User: The target is a type II toxin-antitoxin system RelE/ParE family toxin from Cyclobacteriaceae: MFYADTVRGQILLTTGLLESQPQMGTIEPLLTHKKFEYRFLLVWSYKIIYRTTKDKVIISRVFHTSRSPKTLKGI

The starting binder is a nanobody: QVQLQESGGGLVQAGGSLRLSCAASAAISSVYIMGWYRQAPGKERAAAAAANSNGNIYAADSVKGRFTISRDNAKNTVYLQMNSLKPEDTAVYYCAAAVYGRSLPWYWGQGTQVTVSS

Structure prediction before any mutation:
């Protein structure tokens, strides 16, 4: 088990790559019906949901993968 | 598979400096993140410093101002310059890498011992 600060740092560095590689993540199958293209990255046991627009990458949710898919409500 | 080769560990007096190197067997352009994590006796492994291929850098608060990470993309190598070393910096330092097209877990080196004597 790692310190929470370690996981946070790795999430920040991984999401920092999205600016140059917005399509590096996997398309999120539970959100394919939405207006935006949602993708995810996995960092350790955390899943990072993000969406892309023409100009931006927006981090929508960060959660531990042991949590229920209901954590996608409100996206 | 990515292999990580660490070097530069050793014994140093408090206040001294060491430079760690870690070379990756794969092209660093396919390595999203490279960095250094450390584990002191009886403690959990924690990030010391890491960098991504965009040049973003993370450093733990306990080492900011003392440790500097750099990447040489042409040599597939990351360096950790450790200055103003303290006895509490004593740990096994692990190189770690996340590679393009790979999910978790990341690749880890075997570790190199850094011992800081008072």
């Amino acid at each position: 088990m790692f310190y929470a600060d370690t996981v946070r740092g790795q999430i920040l560095l991984t999401t920092g790559l999205l600016e140059s590689q917005p399509q590096m993540g996997t398309i999120e199958p539970l959100l394919t019906h939405k207006k935006f293209e949602y993708r995810f990255l996995l960092v350790w046991s955390y899943k990072i949901i993000y969406r892309t627009t023409k100009d931006k990458v927006i981090i929508s949710r960060v959660f531990h993968t042991s949590r229920s898919p209901k954590t996608l409500k409100g996206i | 598979q990515v292999q990580l080769q660490e070097s530069g560990g050793g014994l140093v007096q408090a206040g001294g400096s060491l430079r760690l190197s870690c070379a990756a067997s794969a092209a660093i352009s396919s390595v999203y993140i490279m960095g250094w994590y450390r584990q002191a006796p009886g403690k959990e492994r924690a990030a010391a410093a890491a960098a991504n291929s965009n040049g973003n850098i993370y450093a733990a608060d306990s080492v900011k101002g003392r440790f500097t990470i750099s990447r040489d993309n042409a040599k597939n190598t990351v360096y950790l310059q450790m200055n103003s070393l303290k006895p509490e910096d004593t740990a096994v330092y692990y190189c770690a890498a996340a590679v393009y097209g790979r999910s978790l877990p990341w690749y880890w080196g075997q570790g190199t011992q850094v011992t800081v004597s008072s």

How does it sit?

Expert: It lies along a target helix running from about Asp5 to Ser20. Numbered sequentially rather than by an antibody scheme, the binder's Tyr32 and Ile33 in CDR1 and Asn52, Asn54 and Tyr58 in CDR2 meet this helix. Its CDR3 reaches the target's strand at Leu42 and Val43, while its framework covers the target's Phe2, Tyr3 and Thr6. All structures and binding changes here are computed predictions, not observations.

User: Does Asn54 to Trp mature affinity?

Expert: No, predicted affinity erodes. The binder's Asn54 hydrogen-bonds to the target's Ser20 and Gly16 backbone and rests against Leu17. With Trp, no reliable pose emerges, perhaps because a bulky ring cannot reproduce the amide's bonds.

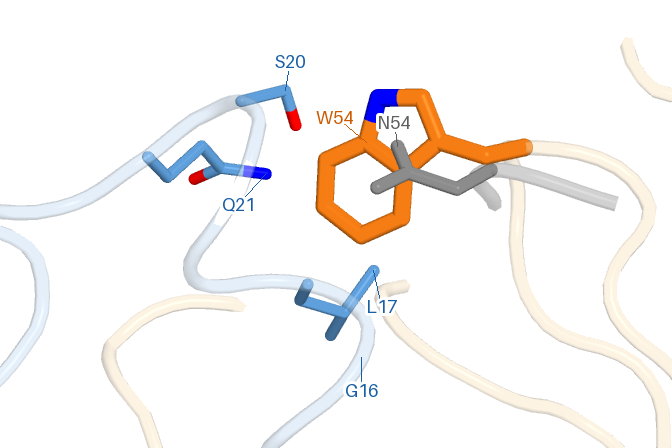
Asn54 to Trp, overlaid on the earlier pose, with the old side chain gray, the new one orange and target Gly16, Leu17 and Ser20 blue. The close-ups each come from a single predicted structure, whose polar contacts are dashed; a bond that most other predictions lack is treated as absent in the text.

User: What is the effect of Asn54 to Leu?

Expert: Predicted affinity decreases, and the pose is again uncertain. Leu is close to Asn in size but has no polar group, which suggests that hydrogen bonding matters here beyond fit. The starting design remains the parent, the best so far, on which each step builds.

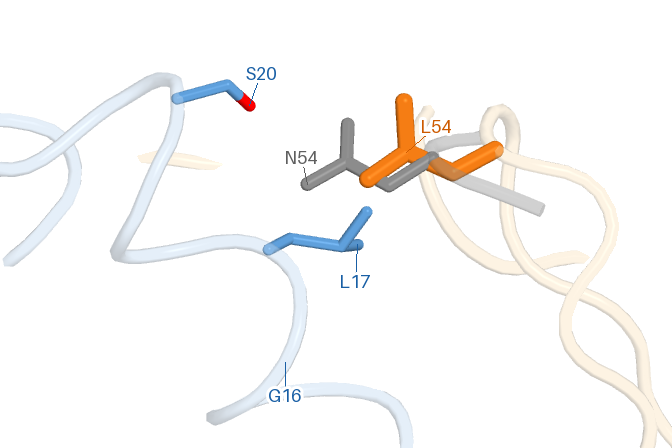
Asn54 to Leu near target Gly16, Leu17 and Ser20.

User: Does Ile33 to Lys retain, exceed or fall short of the parent's binding?

Expert: It is predicted to fall short. Ile33 lies against the target's Leu13 and Thr14, and the Lys variant cannot be placed reliably. A charge probably suits this largely nonpolar patch poorly.

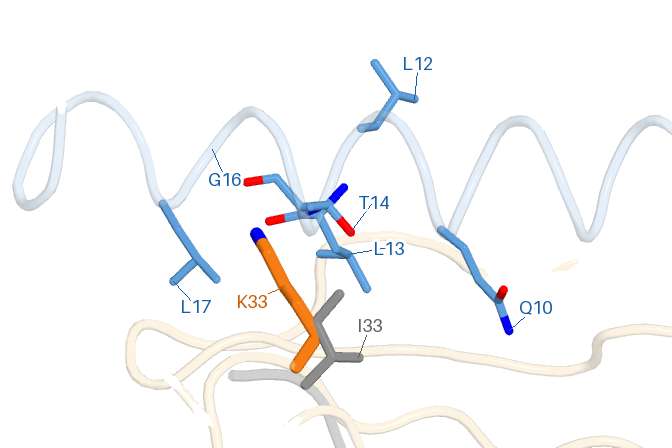
Ile33 to Lys, overlaid on the earlier pose, near target Leu13 and Thr14.

User: Is Leu104 to Thr, in CDR3, favourable?

Expert: No, it is modelled as unfavourable. Leu104 nestles against the target's Leu42 and Val43, whereas Thr leaves the pose unresolved. It may be too short and polar for those hydrophobic neighbours.

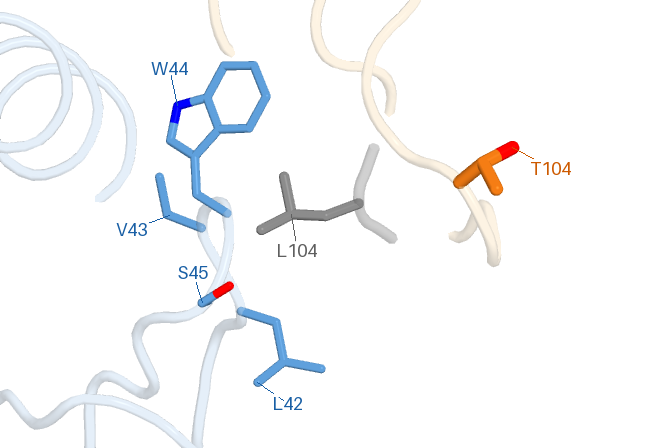
Leu104 to Thr, overlaid on the earlier pose, near target Leu42 and Val43.

User: Would you expect Tyr32 to Asp to bind less well?

Expert: No, far better binding is expected, and this becomes the parent. Tyr32 touches the target's Leu17 and Met24, while Asp keeps only Leu17. The binder's Tyr100 gains contact with the target's Thr14, so removing the ring may let CDR3 settle more closely.

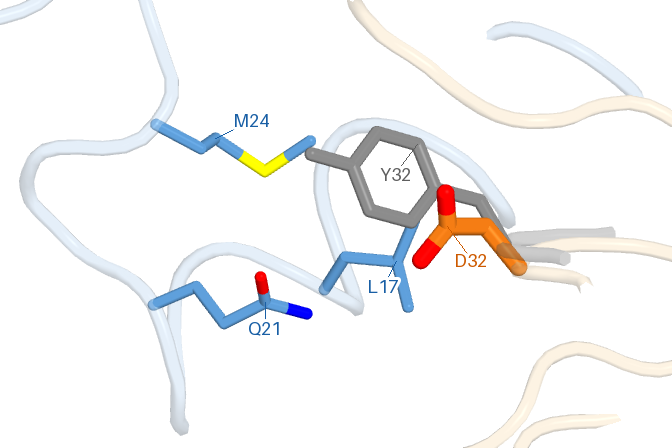
Tyr32 to Asp near target Leu17, Gln21 and Met24.

User: Is Asn52 to Asp an affinity-maturing substitution?

Expert: No, predicted affinity erodes sharply, with no dependable pose. Asn52 sits against the target's Leu13 and Leu17 and hydrogen-bonds to the Leu13 backbone. Asp has nearly the same shape, but presumably cannot donate that bond and puts a charge beside two leucines.

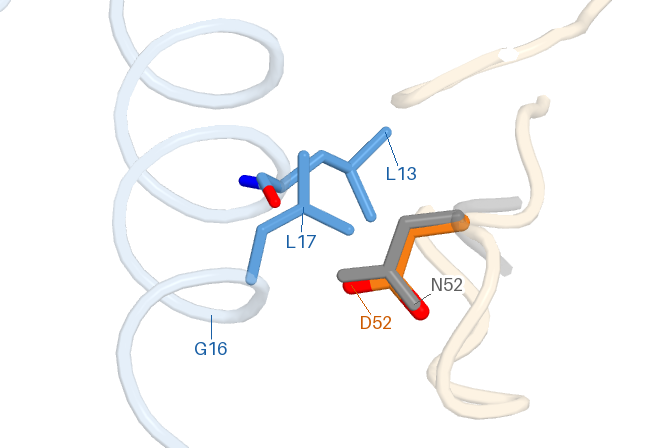
Asn52 to Asp, overlaid on the earlier pose, near target Leu13, Gly16 and Leu17.

User: Evaluate Ile33 to Leu together with Tyr58 to Asn.

Expert: Computed affinity drops steeply, and the pose becomes unclear. In the parent, Ile33 touches the target's Leu13, Thr14 and Leu17, while Tyr58 covers Gly9 and Leu13 and hydrogen-bonds to Asp5's side chain and backbone. Asn probably lacks that reach, but either substitution could be responsible.

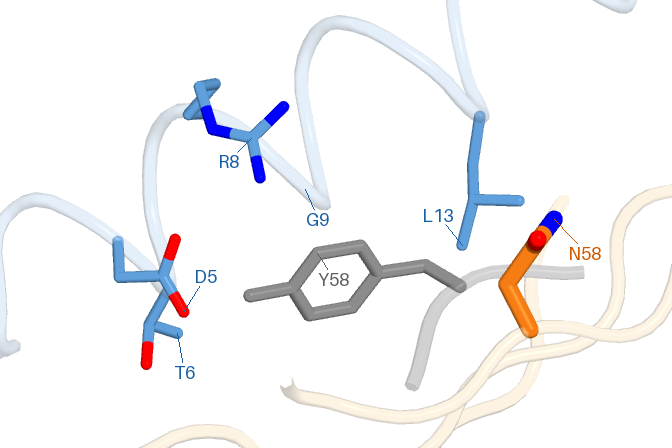
Tyr58 to Asn, overlaid on the earlier pose, near target Asp5, Gly9 and Leu13.

User: How does Asn56 to Tyr with Tyr100 to Leu compare with the parent?

Expert: It falls far short in predicted binding and has no convincing pose. Asn56, in CDR2, only grazes the target's Leu13 and Gly16. Tyr100 contacts the target's Thr14, Met24 and Leu41 and hydrogen-bonds to the Leu42 backbone. Losing that bridge between helix and strand is a plausible cause, though Tyr56 could also crowd the helix.

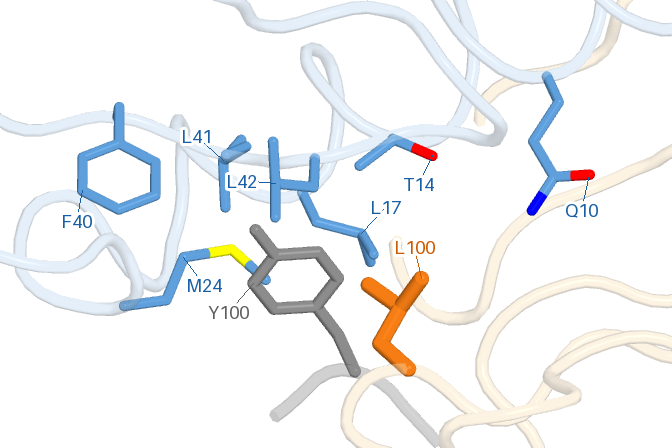
Tyr100 to Leu near target Thr14, Met24, Leu41 and Leu42.

User: Is Ile28 to Asn with Trp106 to Gln favourable?

Expert: No, the pair is modelled as strongly unfavourable, with the placement uncertain. Ile28, in CDR1, has no lasting target contact, while Trp106, in CDR3, rests on the target's Gln10 and Trp44. Losing its broad ring may be the cost, but this step cannot separate the two substitutions.

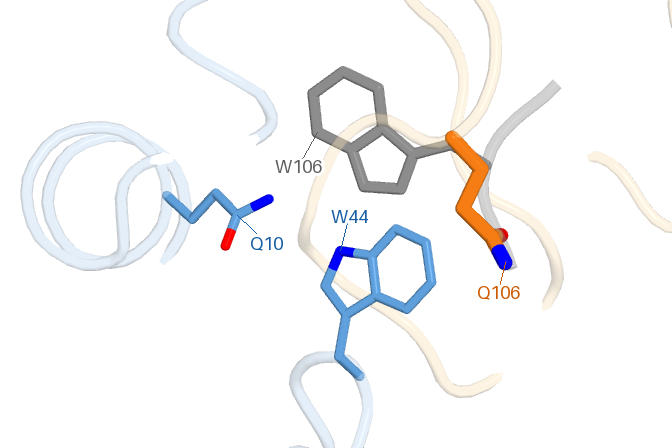
Trp106 to Gln near target Gln10 and Trp44.

User: Should Pro105 to Asn weaken binding?

Expert: No, better binding is expected, and Asn105 joins Asp32 in the parent. Neither Pro nor Asn contacts the target steadily. However, the binder's Ser103 gains contact with the target's Leu42, and Leu104 with Val43, while Ile33 loses Thr14 and Leu17. Removing proline's backbone constraint may let CDR3 fit the strand better.

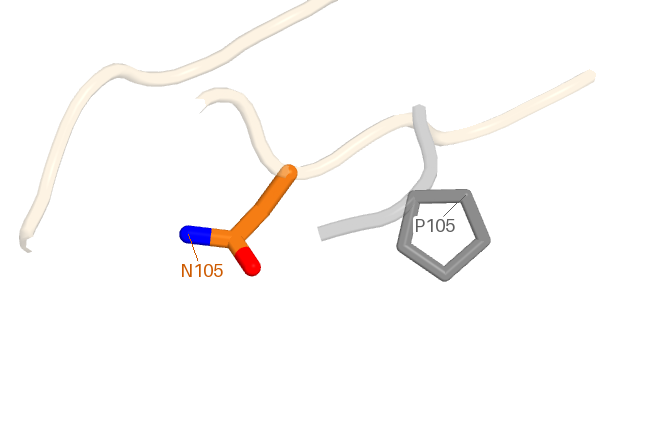
Pro105 to Asn, with the old binder overlaid on the new pose and no target residue close enough to draw.

User: Does Asp32 to Tyr with Ser103 to Gly mature affinity?

Expert: No, predicted affinity erodes. Tyr32 recovers the target's Met24, and Ile33 regains Thr14 and Leu17, but Gly103 loses Ser's contact with Leu42. This fits the earlier preference for Asp32, although Gly103 may contribute.

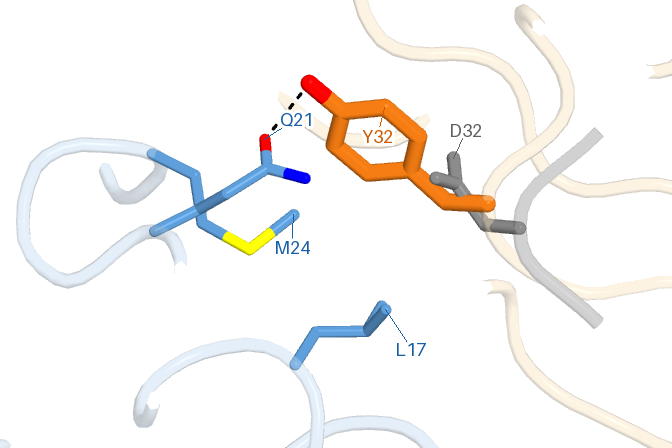
Asp32 to Tyr near target Leu17, Gln21 and Met24.

User: What do Asn52 to Asp and Trp106 to Phe do together?

Expert: Predicted affinity decreases greatly, and no trustworthy pose remains. The substitutions affect Asn52's bond to the target's Leu13 backbone and Trp106's packing against Gln10 and Trp44. Asp52 alone is already costly, so this says little about Phe106.

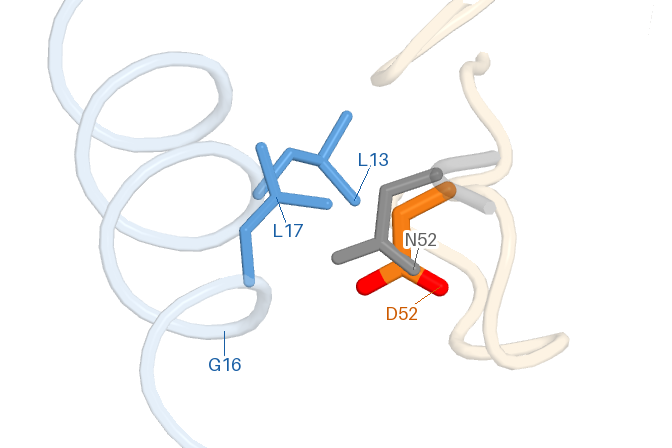
Asn52 to Asp, overlaid on the earlier pose, near target Leu13, Gly16 and Leu17.

User: Does Tyr100 to Phe match the parent's binding?

Expert: It is predicted to fall short. Without the hydroxyl, the bond to the target's Leu42 backbone disappears, and the ring keeps Met24 but loses Thr14 and Leu41. The binder's Ser103 and Leu104 leave Leu42 and Val43, while Ile33 and Leu104 pick up Thr14. The hydroxyl appears to hold CDR3 against the strand.

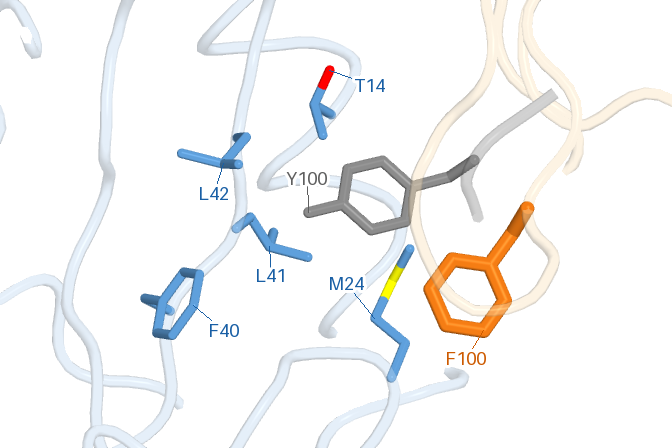
Tyr100 to Phe near target Thr14, Met24, Leu41 and Leu42.

User: Is Asp32 to Tyr with Asn52 to Asp favourable?

Expert: No, it is computed to be very unfavourable, without a settled pose. Both positions touch the target's Leu17 in the parent, and Asn52 also bonds to the Leu13 backbone. Earlier steps disfavour each substitution, so both may contribute.

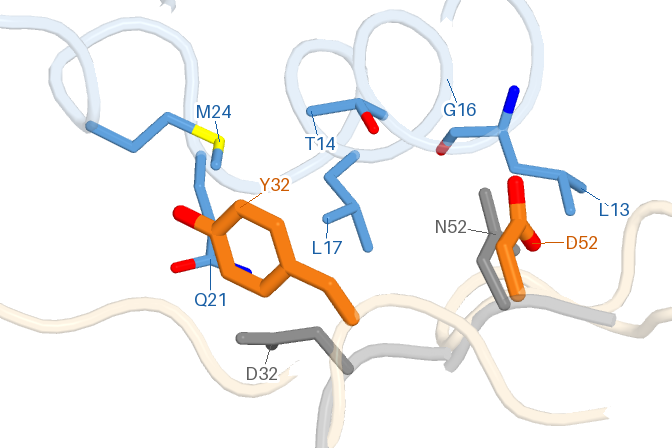
Asp32 to Tyr and Asn52 to Asp, overlaid on the earlier pose, near target Leu13, Leu17 and Met24.

User: Would Tyr100 to Ser with Leu104 to Tyr bind less well?

Expert: Yes, much weaker binding is expected, and the pose is doubtful. Ser is probably too short for Tyr100's reach to the target's Met24, Leu41 and Leu42, and Tyr104 may be too bulky where Leu meets Val43. Their individual shares are unknown.

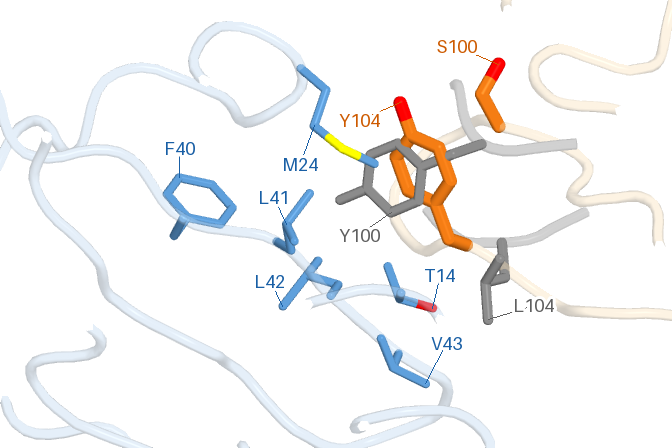
Tyr100 to Ser and Leu104 to Tyr near target Met24, Leu41, Leu42 and Val43.

User: Does Asn52 to Asp alone mature affinity now that the parent carries Asn105?

Expert: No, predicted affinity again erodes sharply, with no credible pose. Asn52 still bonds to the target's Leu13 backbone in this parent, so the apparent need for a neutral donor persists.

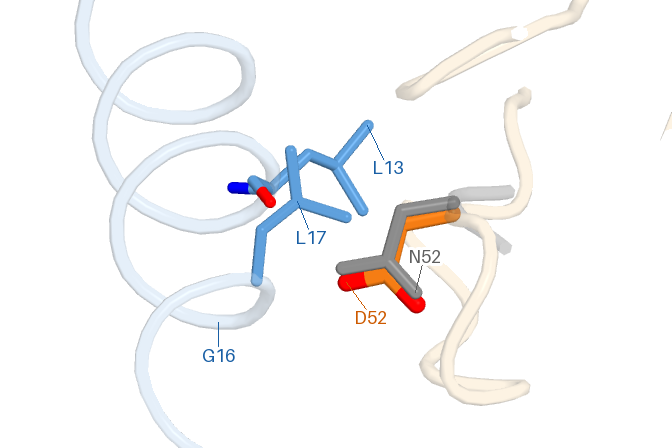
Asn52 to Asp, overlaid on the earlier pose, near target Leu13, Gly16 and Leu17.

User: Evaluate Met34 to Leu with Gly101 to Ser.

Expert: Predicted affinity increases, and both are kept. Neither position, in CDR1 and CDR3 respectively, holds a target contact before or after, and the binder's Tyr37 loses its hydrogen bond to the target's Gln10. The contacts do not explain the gain, and neither substitution can be credited alone.

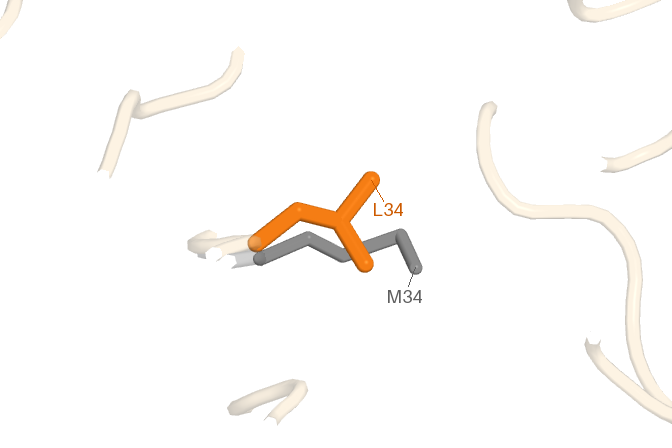
Met34 to Leu, with no target residue close enough to draw.

User: Which design is best overall?

Expert: The one carrying Asp32, Leu34, Ser101 and Asn105: QVQLQESGGGLVQAGGSLRLSCAASAAISSVDILGWYRQAPGKERAAAAAANSNGNIYAADSVKGRFTISRDNAKNTVYLQMNSLKPEDTAVYYCAAAVYSRSLNWYWGQGTQVTVSS

It is predicted to bind far better than the start, with moderate confidence in its interface.

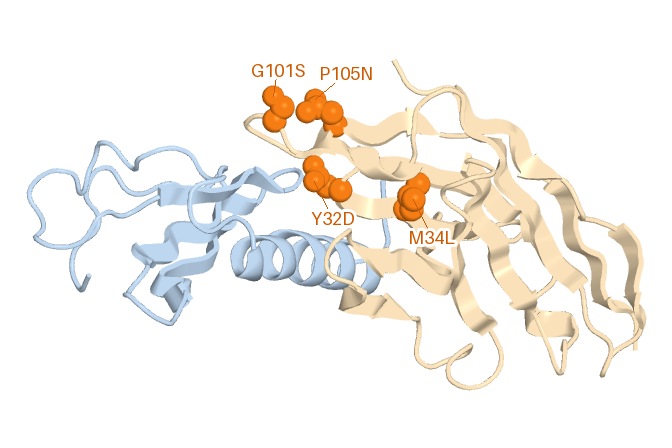
The final complex, with the target pale blue, the binder pale orange and the substituted side chains as orange spheres.

User: What does this target want from a binder?

Expert: Along the target's helix, the predictions favour neutral amides at binder positions 52 and 54, bonding to the Leu13 and Gly16 backbone and to Ser20. They also favour nonpolar Ile33 against Leu13, and Asp over Tyr at 32. At the target's strand, they favour Tyr100, with its hydroxyl on the Leu42 backbone, and hydrophobic Leu104 against Val43, whose backbone also bonds to Leu42's in the final design. Just outside the interface, Asn is preferred to Pro at 105, and Leu34 and Ser101 are favoured as a pair.

The binder's Tyr58 and Trp106 look worth keeping, though neither is changed alone, and the framework contacts with the target's Phe2, Tyr3 and Thr6 are untested. The predictions argue against Asp at 52, Lys at 33, Trp or Leu at 54, Thr at 104 and removing Tyr100's hydroxyl.